The target was a putative restriction endonuclease domain-containing protein from Cyanobacteriota, and the sequence used may be one domain of it. The binding site combined a helix with neighboring strands and loops.

Target sequence: MNTSVIVDPSAKISSWRHATWNEYLERVENLSENERVFFNLDTIWIDMGNEGINHSRFNELFSLLLFVWFSRQSDVKFDLLGGCVIEKPQTQSAAPDKVLYVGGNSPKWKSGEPRRVNLDLWRVPDLVAEIADTTLAIDLDEKKQLYLALGIPEYWVIDVKGKQVLAFRLVDRKYEQCPESLVLTGLPIELLEQTLERMDNENGNAALWFAAQIQNLPIETK

Starting minibinder, 65 residues: MIRMSDFSEADRELLVDWYRASRAARKRGERVSPDHPRVQELHRRLPQYSDEWFDALEERLFGPR

The predicted pose of the binder on its target:
Amino acid sequence: MNTSVIVDPSAKISSWRHATWNEYLERVENLSENERVFFNLDTIWIDMGNEGINHSRFNELFSLLLFVWFSRQSDVKFDLLGGCVIEKPQTQSAAPDKVLYVGGNSPKWKSGEPRRVNLDLWRVPDLVAEIADTTLAIDLDEKKQLYLALGIPEYWVIDVKGKQVLAFRLVDRKYEQCPESLVLTGLPIELLEQTLERMDNENGNAALWFAAQIQNLPIETK
Amino acid sequence: MIRMSDFSEADRELLVDWYRASRAARKRGERVSPDHPRVQELHRRLPQYSDEWFDALEERLFGPR
């Protein structure tokens, strides 16, 4: 059975609630601008927003860092879809802060289709990330299990308050923390954490520092 | 197994504090001290969970050591 309490659709939901896929579809079609929805099998989570200045600043930082990283590799295609809904029809849906495709074949949209990525038609993202200002526990548990179920090869949780980056790599149907990115081959996760330490209410200088540091990395990664 | 969303907000905050201390210790090849104030508080507030349960939770949240 669904929960016994009728919850105002506009109210924040602090825990995963029972829902069917069809209830998810109705909700995702009627989200307000700040809402993000997550679905796993028979449960739904609706993040009603508290995307404040901290989340925004670190979220934009990581867009800058991803661009800077790939700018060294002019023959590598990448596509960043931050905040985009990705769906495995009937089973899972998520809207990660960062959705990254590397190496081409990123999803295409045609007029008349939903603006959500259908993972029955398109490959899973190579990497997804969550900026965890107030949501760290959920990002490490329910959301990580959701991304594991989707088969996402690499998952980052950016612990804003703790100045940490937890990078998980999919190995044998489990997530293991990795000291270097698989997708950003040769990038030490510690370098991302050092970049977070350089955030002094300004992500531009932190990104420039990161850009300088990666010039020192070996280009011939095997 | 109980999910992080099933804990109260106060208990989730305590588990996150414990996690941060534990991760810092892991980077040094250590375990967080049992005398750490947040570990002490964690055991006081959640006495029903064994050390084995916390080891399993750590592995679930952060992956194998």
């Amino acid at each position: 059975m669904n929960t016994s309490v009728i919850v105002d659709p506009s109210a924040k939901i602090s825990s995963w609630r029972h829902a069917t896929w069809n209830e998810y579809l109705e909700r995702v079609e009627n989200l307000s601008e700040n809402e993000r929805v997550f679905f796993n099998l028979d449960t739904i989570w609706i993040d009603m927003g508290n995307e404040g200045i901290n989340h925004s600043r670190f979220n934009e930082l990581f867009s800058l860092l991803l661009f800077v990283w790939f700018s060294r590799q002019s023959d590598v295609k990448f596509d960043l879809l931050g905040g985009c809904v990705i769906e495995k029809p009937q089973t899972q849906s998520a809207a990660p802060d960062k959705v990254l495709y590397v190496g081409g074949n990123s999803p295409k949209w045609k007029s008349g289709e939903p603006r959500r990525v259908n993972l029955d038609l398109w490959r899973v993202p190579d990497l997804v990330a969550e900026i965890a200002d107030t949501t760290l526990a959920i990002d490490l548990d329910e959301k990580k299990q959701l991304y594991l179920a989707l088969g996402i090869p690499e998952y980052w949780v950016i612990d804003v308050k703790g100045k940490q980056v937890l990078a998980f790599r999919l190995v044998d149907r489990k997530y293991e923390q990795c000291p270097e990115s698989l997708v950003l081959t040769g990038l030490p996760i510690e370098l991302l954490e050092q970049t977070l330490e350089r955030m002094d209410n300004e992500n531009g200088n932190a990104a420039l520092w990161f850009a300088a540091q990666i010039q020192n990395l070996p280009i011939e990664t095997k | 197994m109980i999910r992080m969303s099933d804990f109260s907000e106060a208990d989730r905050e305590l588990l996150v504090d414990w996690y941060r201390a534990s991760r810092a210790a892991r980077k040094r090849g250590e375990r967080v001290s049992p005398d750490h104030p947040r570990v002490q508080e964690l055991h006081r507030r959640l006495p029903q969970y064994s050390d084995e349960w916390f080891d399993a939770l750590e592995e679930r949240l952060f992956g194998p050591r």

Every structure and binding outcome here was predicted by modeling, not measured. Each step altered the incumbent, the best design up to that point.

## Step 1: Position 12

Binder Arg12, in the first helix, rested against target Ala137. The replacement Arg12 to Asp scored far below the starting design. No reliable complex was predicted, but the short, acidic side chain may have lost the packing that arginine supplied.

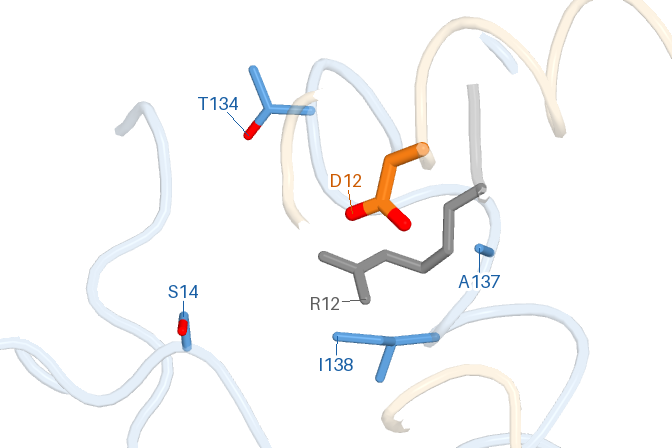
Arg12 to Asp near target Ala137 and Ile138, with the old side chain gray, the new one orange and target residues blue. In every panel, a dashed line is a polar contact in that particular model; the text follows the consensus of the predictions, so the two can differ.

## Step 2: Position 5

Ser5 to Tyr altered a binder loop residue that hydrogen-bonded to target Glu142 through both backbone and side chain. The variant scored below the incumbent. Tyrosine reached target Ser14, Trp16 and Ile138 and hydrogen-bonded to Trp45, while the binder's Met4 backbone picked up Glu142. These gains apparently did not repay the loss of serine's bonds.

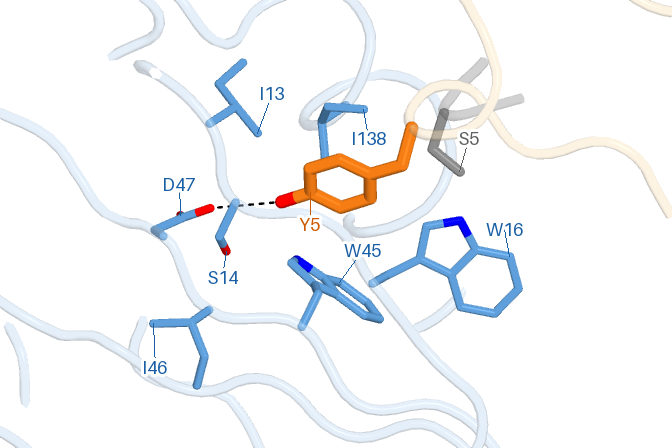
Ser5 to Tyr, with target Ser14, Trp16, Trp45 and Ile138.

## Step 3: Positions 40, 61 and 63

This step combined Gln40 to Arg, Leu61 to Phe and Gly63 to Arg. Gln40 had no lasting target contact, Leu61 lay against target Leu140 and Asp141, and Gly63 grazed target Phe168 and Tyr175.

The combination scored below the incumbent. Arg40 remained uninvolved, Phe61 kept only Leu140, and Arg63 approached the positive charge of target Lys174. Binder Lys27 also lost its salt bridge to target Glu193. Repulsion and poorer packing were both plausible causes.

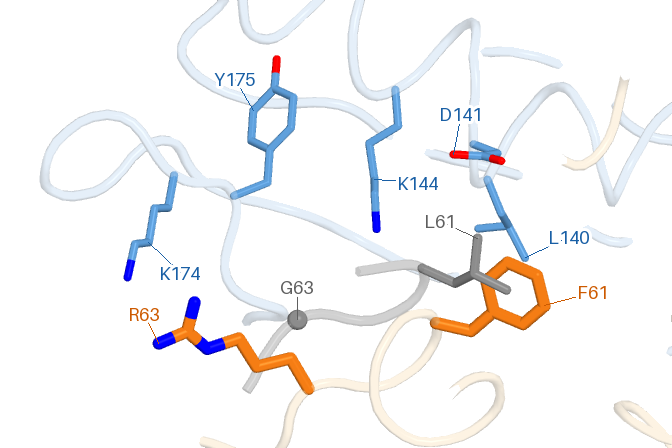
Leu61 to Phe and Gly63 to Arg, with target Leu140, Asp141 and Lys174.

## Step 4: Positions 4, 27 and 60

The binder replacements were Met4 to His, Lys27 to Tyr and Arg60 to His. Met4 had nestled against target Ala137 and Asp141, while Lys27 and Arg60 formed salt bridges with target Glu193 and Asp141, respectively. The result scored far below the incumbent and had no dependable binding arrangement. Removing two salt bridges along with methionine's packing could have been responsible.

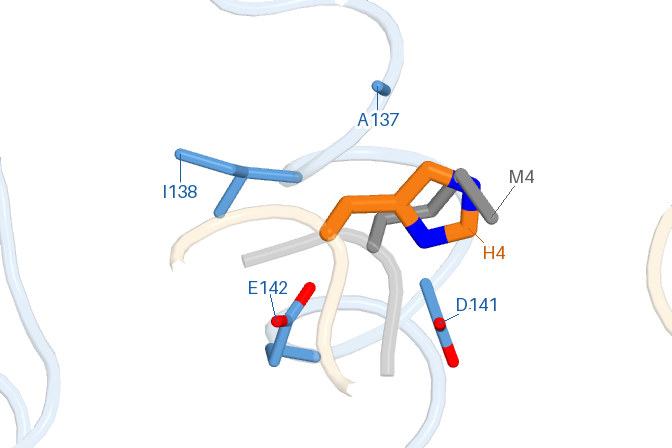
Met4 to His beside target Ala137, Ile138, Asp141 and Glu142.

## Step 5: Position 12

Arg12 to Pro again changed the binder's contact with target Ala137. This variant scored far below the incumbent, and its placement was uncertain. Proline can distort a helix, but the similar result with aspartate suggested that losing arginine itself mattered.

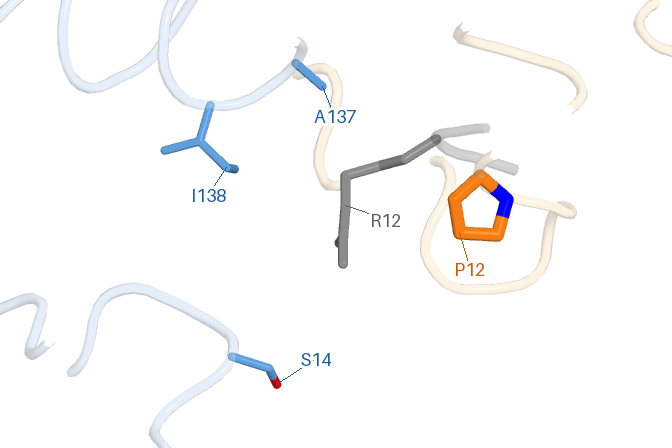
Arg12 to Pro, laid onto the earlier design's pose, near target Ser14, Ala137 and Ile138.

## Step 6: Position 4

Met4 to Phe changed only the binder residue lying against target Ala137 and Asp141. It scored far below the incumbent, leaving no trustworthy complex to inspect. A rigid ring probably fitted this part of the target helix less well than an aliphatic chain.

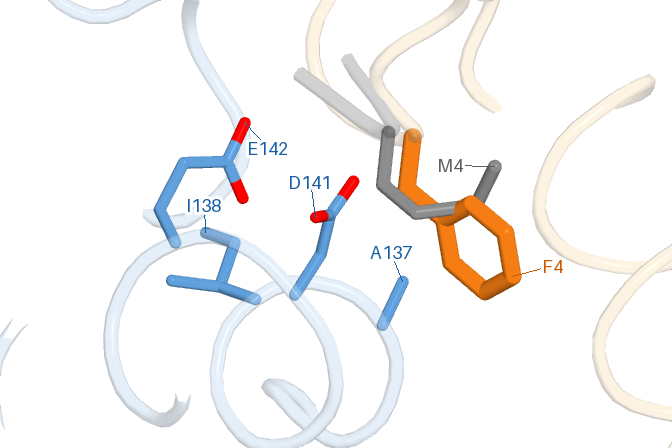
Met4 to Phe beside target Ala137 and Asp141.

## Step 7: Position 60

Binder Arg60 made a salt bridge with target Asp141 and a backbone hydrogen bond to target Lys144. With Arg60 to Gln, the design scored below the incumbent. Glutamine kept the backbone bond but offered Asp141 only a neutral hydrogen bond, and binder Arg3 lost contact with target Glu142. A new bond from the binder's Leu61 backbone to Lys144 did not compensate, suggesting that the positive charge mattered.

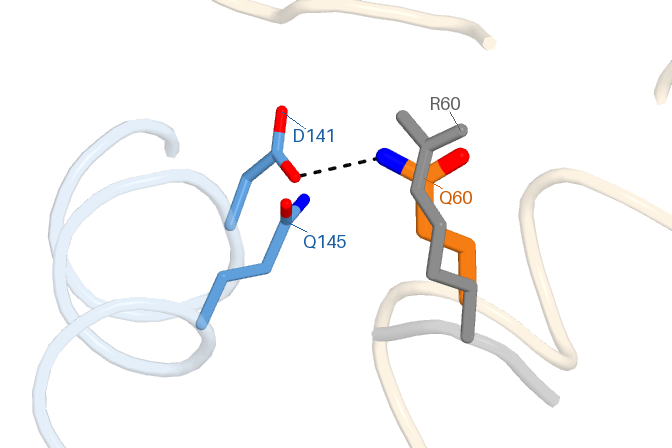
Arg60 to Gln, with target Asp141 and Gln145.

## Step 8: Position 5

Ser5 to Glu replaced the binder hydroxyl that bonded to target Glu142. The design scored far below the incumbent. Although no credible complex emerged, repulsion between the two glutamates was a likely penalty on top of losing serine's bond.

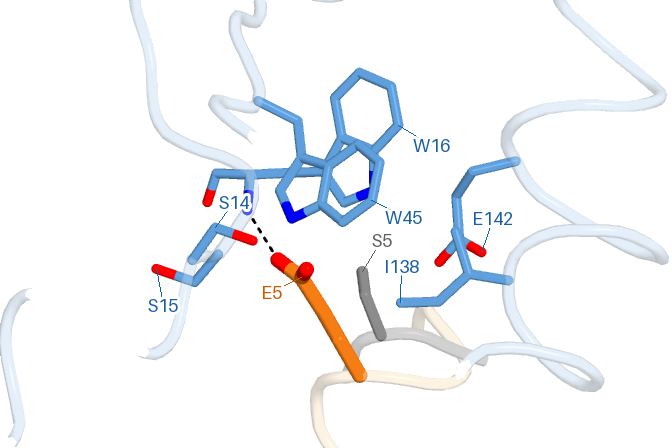
Ser5 to Glu, with target Ser15, Trp16 and Glu142.

## Step 9: Positions 4, 62 and 64

Met4 to Ile, Phe62 to Asn and Pro64 to Lys came together. Met4 had touched target Ala137 and Asp141, and Pro64 target Glu176. Phe62 had leaned on target Leu140, with its backbone bonded to target Gln177.

The variant scored about level with the incumbent and was not retained. Ile4 preserved methionine's contacts, and Asn62 traded Leu140 packing for a side-chain bond to Gln177. Lys64 bonded backbone to backbone with target Tyr175 but lay near the like charge of target Lys174. Gains and losses may have canceled.

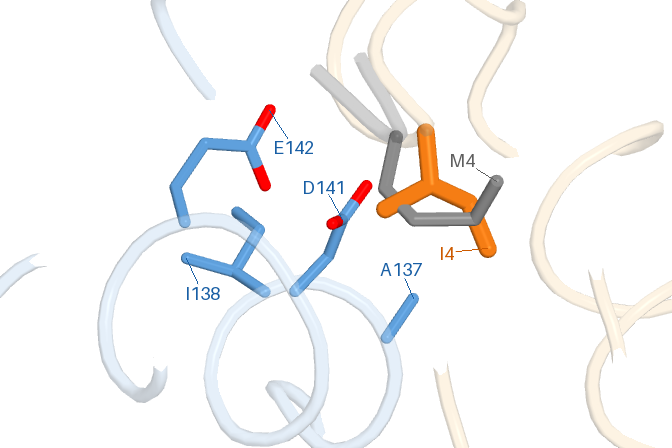
Met4 to Ile beside target Ala137 and Asp141.

## Step 10: Position 62

Phe62 to Met removed the binder ring resting on target Leu140. This design scored above the start and became the incumbent. Met62 kept the backbone bond to target Gln177 without packing against Leu140, and neighboring Leu61 gained a backbone bond to target Lys144. A flexible side chain perhaps let the helix end settle better. The new bond had also appeared in steps 7 and 9, however, so it did not guarantee a gain.

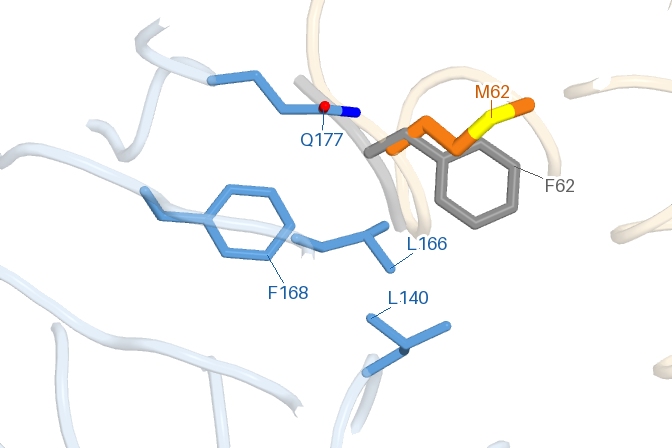
Phe62 to Met, with target Leu140, Leu166, Phe168 and Gln177.

## Step 11: Position 20

With Met62 retained, Arg20 to Tyr replaced a binder residue that formed a salt bridge with target Asp159 and touched Lys161 and Gly162. The variant scored above the incumbent and took its place.

Tyr20 hydrogen-bonded to Asp159 and the Gly162 backbone while also reaching target Leu136. This pairing of polar bonds with hydrophobic packing probably outweighed the lost charge pair. Elsewhere, binder Val16 loosened from target Ala137, and binder Lys27 lost its salt bridge.

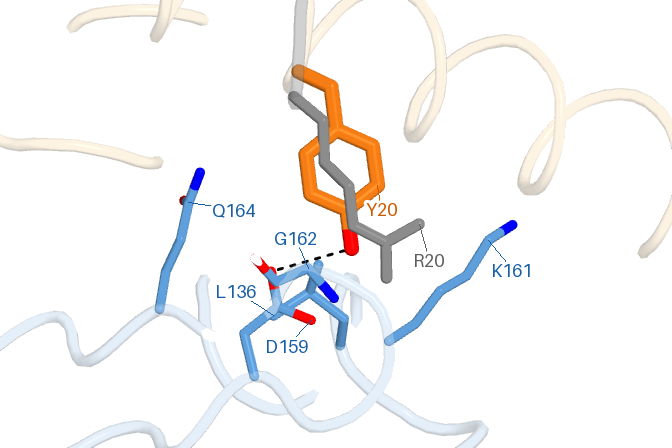
Arg20 to Tyr, with target Leu136, Asp159 and Gly162.

## Step 12: Positions 6, 19 and 23

The design carrying Met62 and Tyr20 received Asp6 to Glu, Tyr19 to Phe and Arg23 to Tyr. Asp6 had no persistent target contact, and Tyr19 sat against target Leu136, Leu140 and Leu166. Arg23 touched Leu166, hydrogen-bonded to target Gln164 and paired with target Glu193.

Together they scored above the incumbent, and all were carried forward. Glu6 stayed out of the interface, and Phe19 retained the leucine contacts. Tyr23 lay against Gln164 and Leu166 and bonded to target Gln177, while binder Lys27 bonded to Gln164. The rings plausibly suited this leucine patch and its polar rim, although no single replacement could be credited.

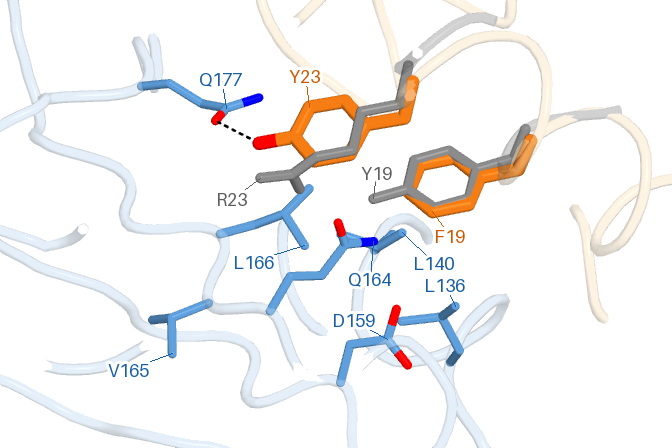
Arg23 to Tyr and Tyr19 to Phe, with target Leu136, Leu140, Gln164, Leu166 and Gln177.

## Step 13: Positions 16, 19 and 20

Val16 to Ala accompanied two reversions, Phe19 to Tyr and Tyr20 to Arg. Binder Val16 had only brushed target Leu136 and Ala137, Phe19 covered the leucine patch, and Tyr20 met target Leu136, Asp159 and Gly162.

This set scored far below the incumbent. Arg20 regained its salt bridge but lost Leu136 and Gly162. Tyr19 left target Leu166 and bonded to the backbone of Leu136 and Ala137, and binder Tyr23 lost its bond to target Gln177. The reversal at position 20 probably contributed, given step 11, but the other replacements may have shared the cost.

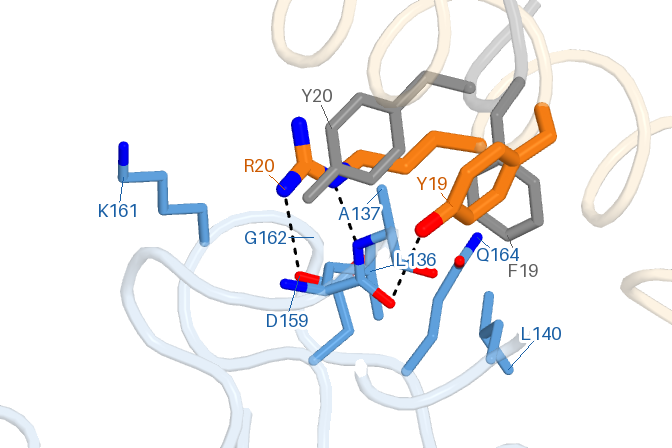
Tyr20 to Arg and Phe19 to Tyr, with target Leu136, Ala137, Leu140 and Asp159.

## Step 14: Position 19

Phe19 to Leu shrank the binder side chain covering target Leu136, Leu140 and Leu166. It scored roughly even with the incumbent, which stayed in place. Leu19 only skimmed Leu140, but binder Met62 now reached Leu166, and binder Tyr20 bonded to the target's Gly162 backbone. These contacts may have made up for the missing ring.

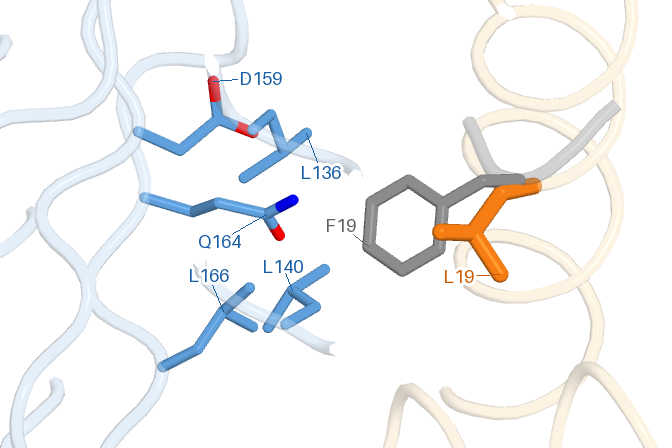
Phe19 to Leu, with target Leu136, Leu140 and Leu166.

## Step 15: Positions 4, 19 and 60

Met4 to Val, Phe19 to Met and Arg60 to Ala altered the binder's packing against target Ala137 and Asp141, its cover of the leucine patch and its salt bridge to Asp141. The variant scored far below the incumbent and could not be placed reliably. Losing Arg60 probably hurt, as in step 7, but its share was not isolated.

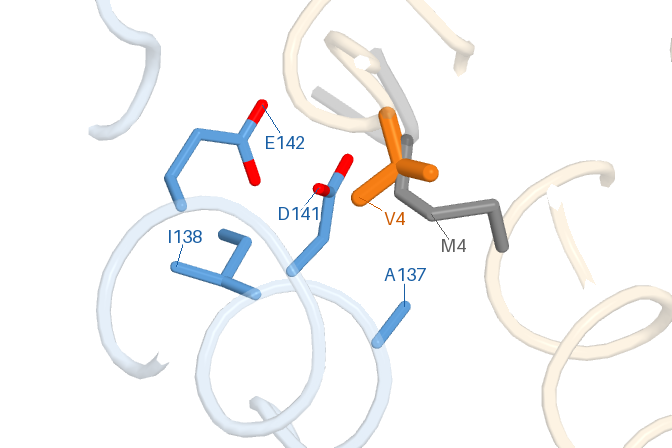
Met4 to Val beside target Ala137 and Asp141.

## The resulting design

The best design came from step 12 and scored far above the start in predicted binding. It carried Asp6 to Glu, Tyr19 to Phe, Arg20 to Tyr, Arg23 to Tyr and Phe62 to Met.

Final sequence: MIRMSEFSEADRELLVDWFYASYAARKRGERVSPDHPRVQELHRRLPQYSDEWFDALEERLMGPR

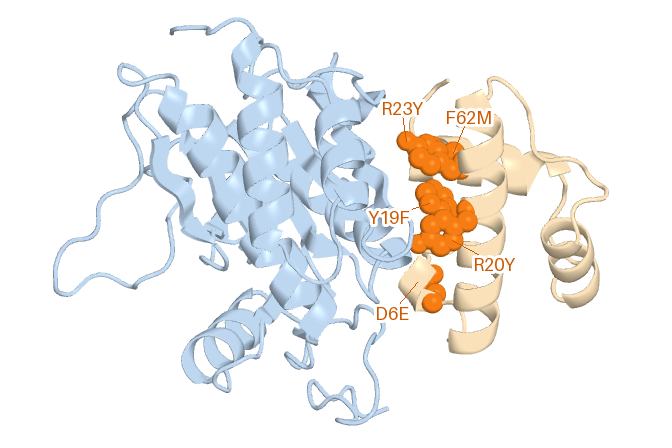
The final complex, with the target pale blue, the binder pale orange and side chains differing from the start shown as orange spheres.

Along the target helix, the predictions favored an aliphatic side chain such as methionine at binder position 4, serine at 5 to bond with target Glu142, arginine at 12 against target Ala137, and arginine at 60 to pair with target Asp141. Nearby, binder Leu61 supplied packing, and methionine was preferred to phenylalanine at 62.

Around the target's leucine patch, they favored tyrosine at binder position 20, reaching both target Leu136 and Asp159, and either phenylalanine or leucine at 19. Tyrosine at 23 was supported only as part of a combination. The predictions argued against phenylalanine at 4, bulky or acidic residues at 5, aspartate or proline at 12, and removing the positive charge at 60.